Side-chain substitutions at the interface of a nanobody and a bacterial helix-turn-helix protein

A surface that mixes charged and nonpolar groups makes competing demands on a binder. Covering aromatic side chains releases water favorably, but covering the carboxylates beside them is costly unless they receive new polar partners. The site studied here, on a bacterial HTH cro/C1-type domain-containing protein, posed this problem, with glutamates, phenylalanines, a tyrosine and a methionine spread over its helices and adjoining loops. All structures were computed, and each outcome reflects how a structure predictor rated the variant's interface, with nothing measured.

Target sequence: MPKKNESIPLEHPGIFLEEEFLKPSNITAYRLAKDIGVTPMRISEILRGKRRISANTGLRLAKYFGMSEGYFIRLQAQYDMDKEKETLGKEIQEIKTISLTG

Starting nanobody (VHH): DVQLVESGGGLVNPGGSLRLSCAASGRTSSIGTVGWFRQAPGKEREFVVAISWRGRIFDAVSLEGRFTISRDNAKNTVYLQINSLRPEDTAVYYCASTPKERYGFMSLRLDADYWGQGTLVTVSS

Here is the predicted structure of the unmutated complex.
């Protein structure tokens, strides 16, 4: 039945980090945490989808993996926006854009 | 088997633009993530940008938005648009890919399965 729901799990930042970065490089969550100077619990919670990637963690991850500085921060922001749109789409559409006619 | 052929390199003035192409042939239905790497004279090859089969982009540090990747799956071709070229962009540019079943960006970055022969970009100083 509906294929729409399959895109949501694929976009979660923690799943993305695990599947695209950690698994292929054989880097454990523990080693990642140690190498970027954060607690293993923080990484574990991100990977399980229970913690957002903060600006602090996002900058550390980008440096570690050689990605653009805002890469992981933008990934998180896109996920937050997409998820919010699933529940608030109609309300947002009803907001009228301010008119600045002078 | 998959063969990758880069084209579009050349000599260009600073501030100019180039569009590189990576054309795939052979068993192209198995191509997954495609990426661009570059190697300047006397330097190690470095990752530039990649695009997954589904169009997800992975970009490297310090490119300042000057590099844009796109893919046309109907033509089995990946494009790299390089704008505002600088002398430090002078390098041989390689495209590389992994099969769909060997997904994951780091698989491409660590050990890509297919490589082109490269195309030279020279930015005059």

Residues were numbered sequentially along each chain, without an antibody numbering scheme. In the starting model, the binder's CDR2 lay against target F16, E20, F21 and M67 and made polar contacts with S68, Y71 and R74. CDR3 ran along the target helix from E19 to S25 and also reached F65 and M67. Each design was made from, and compared with, the best one so far, called the reference. The starting nanobody was the first reference.

1. R56S+F58N, both in CDR2, ranked lower than the reference. Binder R56 had rested on target F16, while F58 had lain among target F16, E20, F21 and M67. The variant could not be placed on the target with confidence, so its contacts were unknown. Short polar side chains would probably cover this largely nonpolar patch poorly, although the loss could not be assigned to either substitution. Neither was retained.

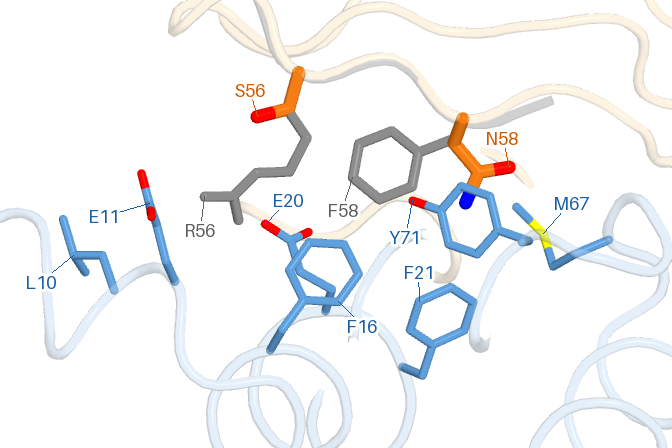
R56S+F58N laid onto the earlier design's pose near target F16, E20, F21 and M67, with old side chains in gray, new ones in orange and target residues in blue. These views use one predicted model apiece and draw its polar contacts as dashes; the description keeps to bonds found in a majority of the models.

2. Y103R+S107A, in CDR3, was predicted to strengthen binding. Binder Y103 had formed a hydrogen bond with target E19. The arginine instead lay against E19 and made salt bridges to target E11 and E20, as suits a long, flexible cation among clustered carboxylates. Position 107 only grazed target P24, whether as serine or alanine. The contacts pointed to the arginine as the likelier source of the gain, but it was not tested alone. Both substitutions entered the new reference.

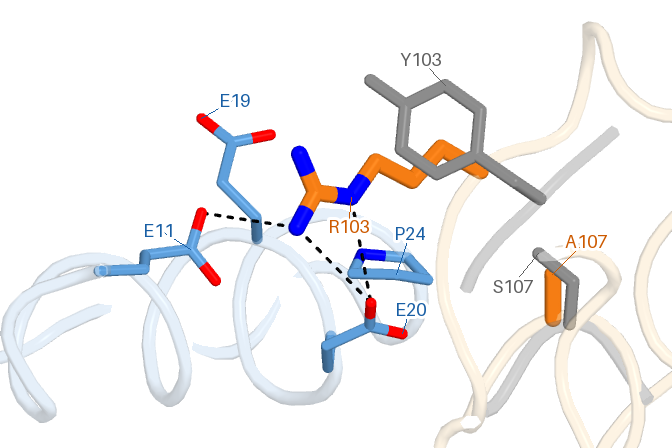
Y103R+S107A with target E11, E19, E20 and P24.

3. With R103T+F105V in CDR3, predicted affinity fell sharply, and no reliable binding geometry emerged. Threonine has neither the charge nor the reach to reproduce the salt bridges from binder R103 to target E11 and E20. Binder F105 had hydrogen-bonded to target E20 through its backbone and set its ring against target F21 and M67, a surface that valine would cover less fully. Either change could have contributed, and the reference was kept.

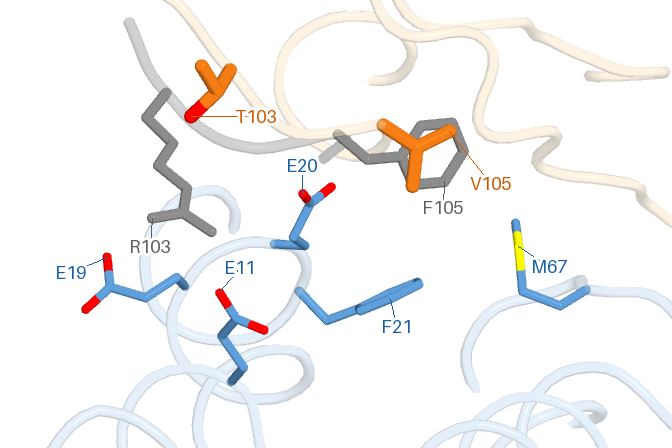
R103T+F105V with target E11, E19, E20, F21 and M67.

4. F105S+R109Q also scored far below the reference. It removed the binder ring that met target F21 and M67, together with the CDR3 arginine that hydrogen-bonded to the backbone of target F65. The resulting complex was too uncertain to interpret. Serine offers little nonpolar surface, which made poorer packing at position 105 a plausible cause, but the glutamine's share was unresolved. The pair was discarded.

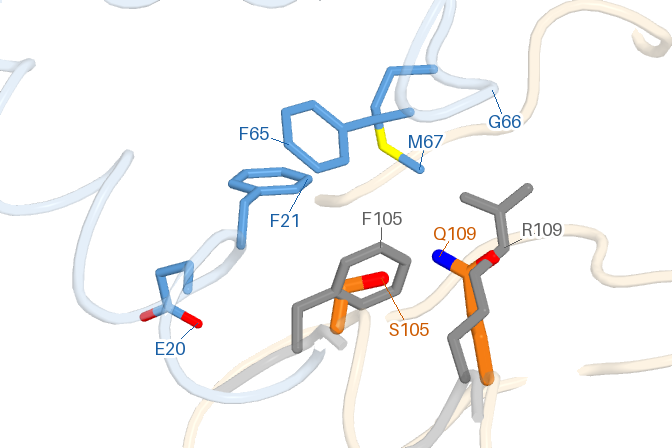
F105S+R109Q with target E20, F21, F65, G66 and M67.

5. F58Y+A107S was computed to be unfavorable. The binder's new tyrosine still packed against target F16, E20 and M67, and it added a hydrogen bond to E20 and contact with Y71. However, it no longer touched target F21, and neighboring binder I57 lost its backbone hydrogen bond to Y71. The restored serine at 107 remained at the fringe of target P24. Accommodating the hydroxyl may have shifted CDR2, though the serine could not be excluded as a cause. A new hydrogen bond had not ensured a better interface, and the reference stood.

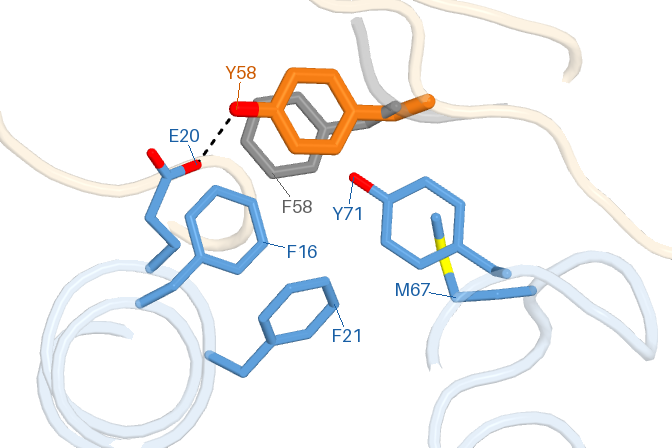
F58Y with target F16, E20, F21, M67 and Y71.

6. F105R+M106Y, at adjacent CDR3 positions, was predicted to weaken binding greatly. In the reference, both binder residues made backbone hydrogen bonds with target E20, and M106 extended across target F21, P24, S25 and F65. The variant yielded no dependable pose. Arginine would bring a charge to the nonpolar surface of target F21 and M67, and tyrosine would put a rigid ring where a flexible chain had fitted. Either might have disrupted the loop, and neither was carried forward.

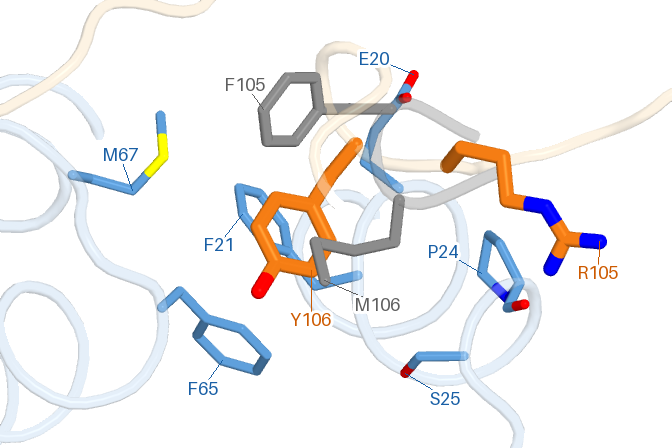
F105R+M106Y laid onto the earlier design's pose, with target E20, F21, P24, S25, F65 and M67.

7. The CDR2 design I57D+D59Q ranked much lower. Binder I57 had hydrogen-bonded to target Y71 through its backbone. D59 had made a backbone-to-backbone bond and a further hydrogen bond with target S68, as well as a salt bridge to R74. The prediction did not settle on a credible complex. Neutral glutamine cannot form that salt bridge, and an aspartate two positions earlier evidently did not compensate and may have been harmful itself. The reference was unchanged.

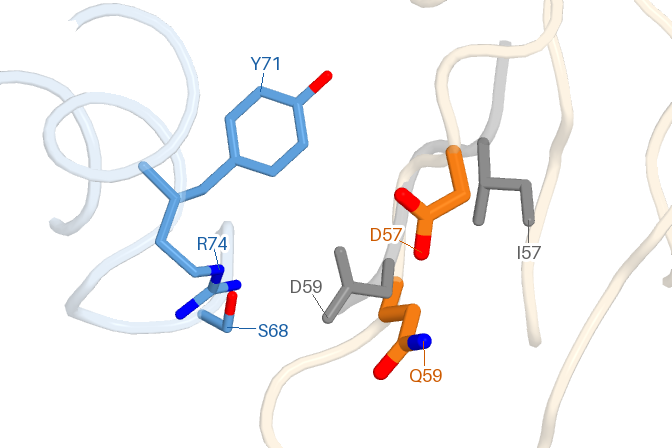
I57D+D59Q with target S68, Y71 and R74.

8. R54V+G104S scored below the reference. Binder R54, in CDR2, had only brushed target I8, and valine made no consistent contact. In CDR3, G104 had lain lightly against target E19, E20 and P24, and serine packed on P24. Alongside this gain, binder F105 lost its backbone-to-backbone hydrogen bond with target E20, and M106 lost contact with S25. Glycine may have allowed a loop conformation that serine disturbed, although the valine's effect was not separated. Both were dropped.

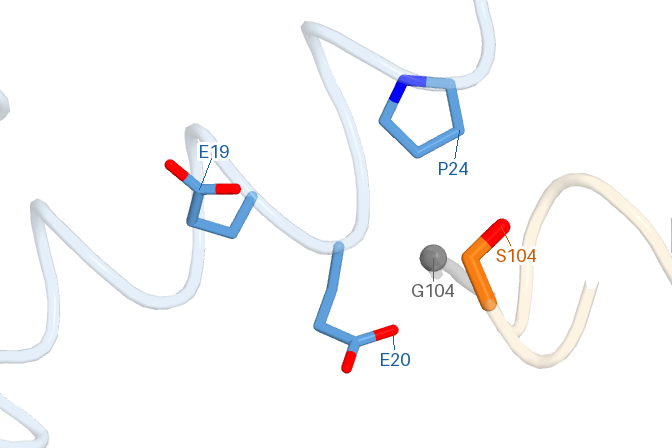
G104S with target E19, E20 and P24.

9. M106Y alone lowered predicted affinity steeply and left the binder without a trustworthy placement. This substitution was therefore sufficient for a loss like that of design 6, which said little about the arginine tested there. Methionine can bend to follow the surface formed by target F21, P24, S25 and F65. A broad, rigid ring probably could not do so while the binder backbone stayed bonded to target E20. Methionine was kept.

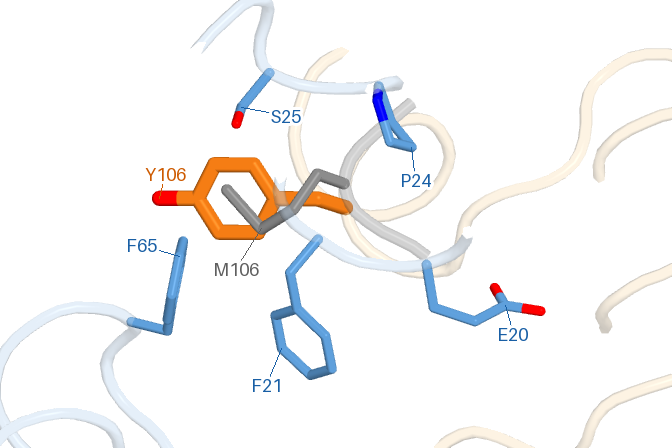
M106Y with target E20, F21, P24, S25 and F65.

10. R56F+L110F was predicted to weaken binding. Phenylalanine at binder position 56 packed on target F16, as arginine had, and nearby binder F58 gained contact with target Y71. In CDR3, however, L110 had rested on target S25, whereas F110 found no stable contact. The only contact lost was thus at position 110, which suggested a poor fit for the larger ring there without proving it responsible. The design was not adopted.

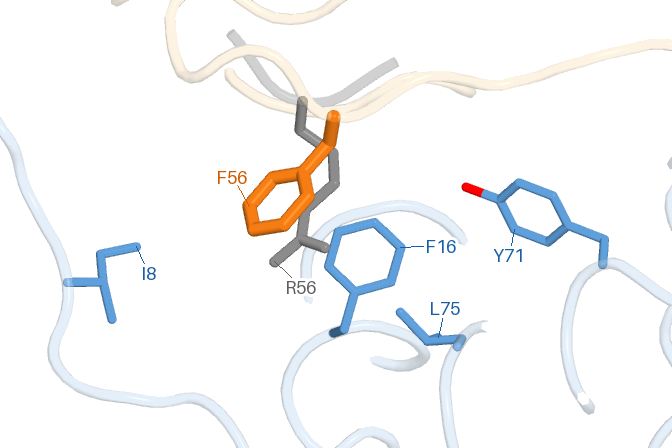
R56F with target I8, F16, Y71 and L75.

11. R56Y by itself scored above the reference. The tyrosine maintained packing on target F16, and binder R54 gained a salt bridge to target E11. An aromatic ring may complement F16 better than arginine does, and it may have helped orient CDR2 toward E11. Because design 10 had also altered position 110, the comparison could not show whether the hydroxyl mattered. This design became the reference.

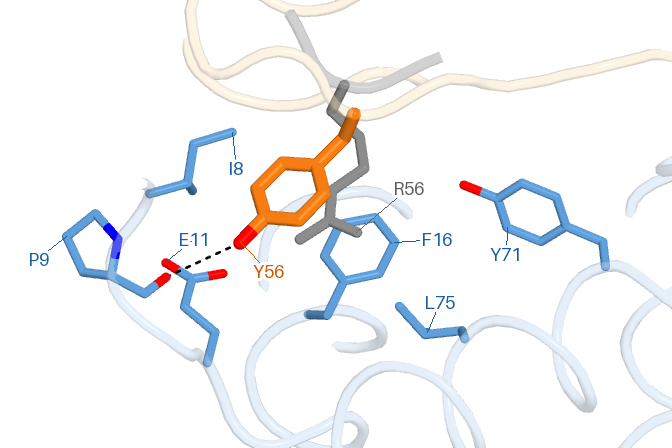
R56Y with target I8, P9, E11, F16, Y71 and L75.

12. F58W+R103S was computed to be strongly unfavorable. Binder F58 had been surrounded by target F16, E20, F21, M67 and Y71, while R103 had paired with target E11 and lain against E19. No convincing complex was obtained. Tryptophan may have been too large for the space, and serine, like threonine in design 3, removed a cation from an acidic region. The two effects could not be distinguished, and the reference remained.

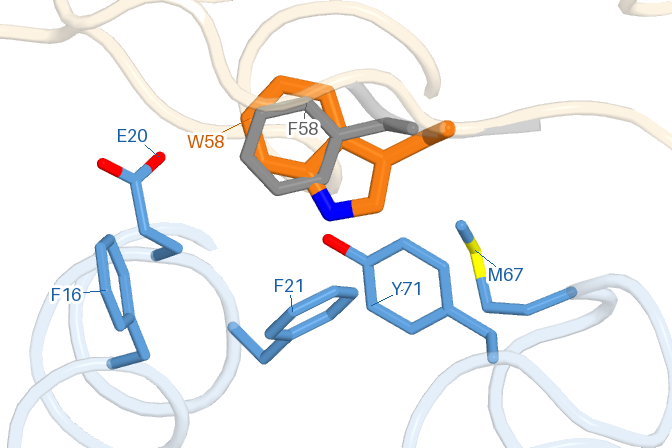
F58W with target F16, E20, F21, M67 and Y71.

13. For D59G+R109G, predicted affinity dropped far below that of the reference, and the binding mode became uncertain. The design removed the binder carboxylate that engaged target R74 and the arginine that reached the backbone of target F65. Glycines could also have loosened both CDR loops. As in design 7, a large loss accompanied the removal of D59, but again a second substitution prevented firm attribution. Neither glycine was kept.

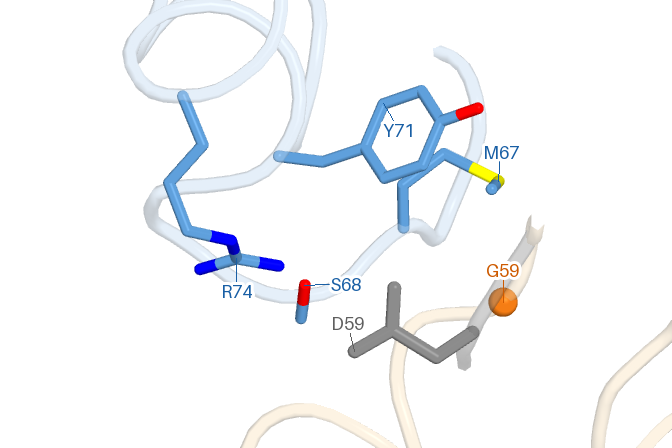
D59G laid onto the earlier design's pose, with target M67, S68, Y71 and R74.

14. F105I ranked about level with the reference. Isoleucine preserved the binder's backbone hydrogen bonds to target E20 and the packing on F21, while exchanging contact with M67 for contact with E20. Binder R103 also gained packing on E20, but I57 lost its hydrogen bond to target Y71 and F58 drew away from F21. These changes apparently balanced, indicating that position 105 did not need an aromatic ring. The reference was not replaced.

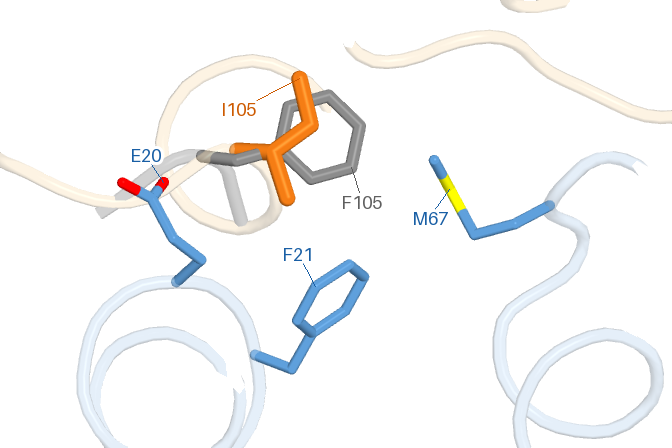
F105I with target E20, F21 and M67.

15. With F105I+R109I, predicted affinity rose. Binder I105 made the same contacts as in design 14, and R103 again packed on target E20. I109 gave up the hydrogen bond to the backbone of target F65 and only skimmed M67. That methionine now met binder framework residue F47 and no longer touched F58. Since F105I alone had been neutral, the gain was attributable to R109I, at least in the presence of I105. Removing a long, charged side chain may have let the framework close on M67 at less cost in desolvation. Glutamine and glycine at 109 had appeared only alongside other, potentially damaging substitutions. The pair became the reference.

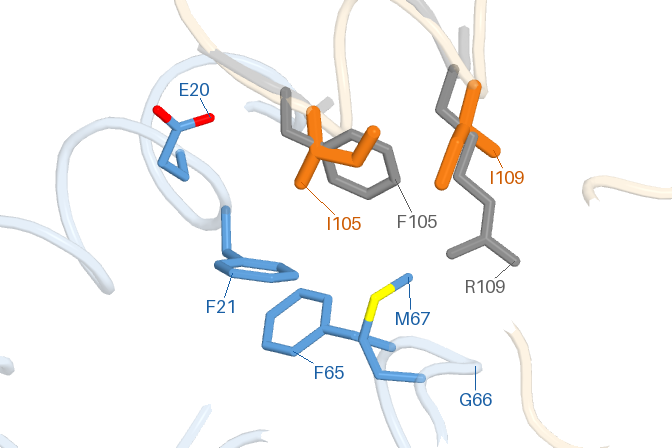
F105I+R109I with target E20, F21, F65, G66 and M67.

16. M106S ranked lower. The binder's serine kept the backbone hydrogen bond with target E20 and the packing on F21 and P24, and it added a hydrogen bond to the backbone of F21. It no longer reached target S25 or F65, and the new bond apparently did not repay that loss. Taken with M106Y, this suggested that the position needed both length and flexibility. Methionine was retained.

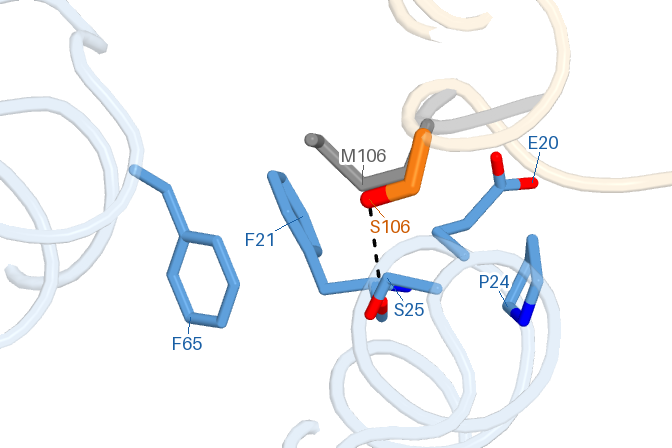
M106S with target E20, F21, P24, S25 and F65.

The best design overall was design 15, which carried R56Y+Y103R+F105I+S107A+R109I. It ranked far higher than the starting nanobody, although its predicted interface was only moderately confident.

Final sequence: DVQLVESGGGLVNPGGSLRLSCAASGRTSSIGTVGWFRQAPGKEREFVVAISWRGYIFDAVSLEGRFTISRDNAKNTVYLQINSLRPEDTAVYYCASTPKERRGIMALILDADYWGQGTLVTVSS

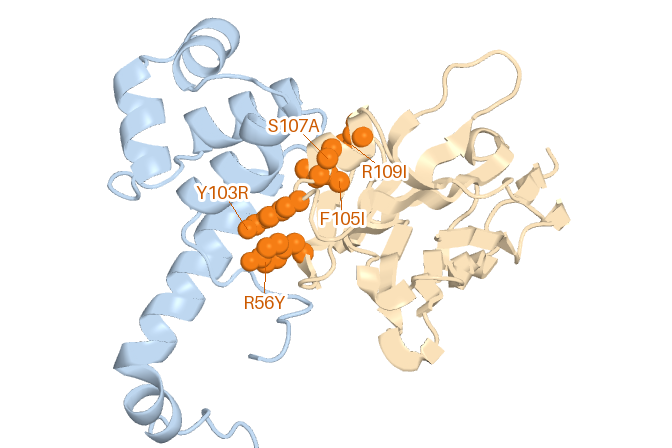
The whole final complex, with the target in pale blue, the binder in pale orange and side chains that differ from the start as orange spheres.

The predictions favored a binder that covered the target's nonpolar patch with closely fitting side chains and placed complementary charges around it. In CDR2, this meant tyrosine at 56 against target F16, phenylalanine at 58 among target F16, E20, F21 and Y71, and aspartate at 59 beside target S68 and R74. Arginines at binder positions 54 and 103 met the target glutamates, with R54 reaching E11 and R103 reaching both E11 and E20. In CDR3, the backbones of 105 and 106 held target E20. Position 105 accepted phenylalanine or isoleucine against target F21, and 106 did best with flexible methionine. Isoleucine was preferred to arginine at 109 when paired with I105, an arrangement in which binder F47 met target M67.

The clearest substitutions to avoid were tyrosine and serine at 106, each computed to be unfavorable alone. Evidence from paired substitutions also argued, less directly, against removing the charge at 59 or 103, placing polar or larger residues at 58, using small or charged residues at 105, and replacing G104 or L110. Added hydrogen bonds did not improve the ranking in designs that also gave up existing packing.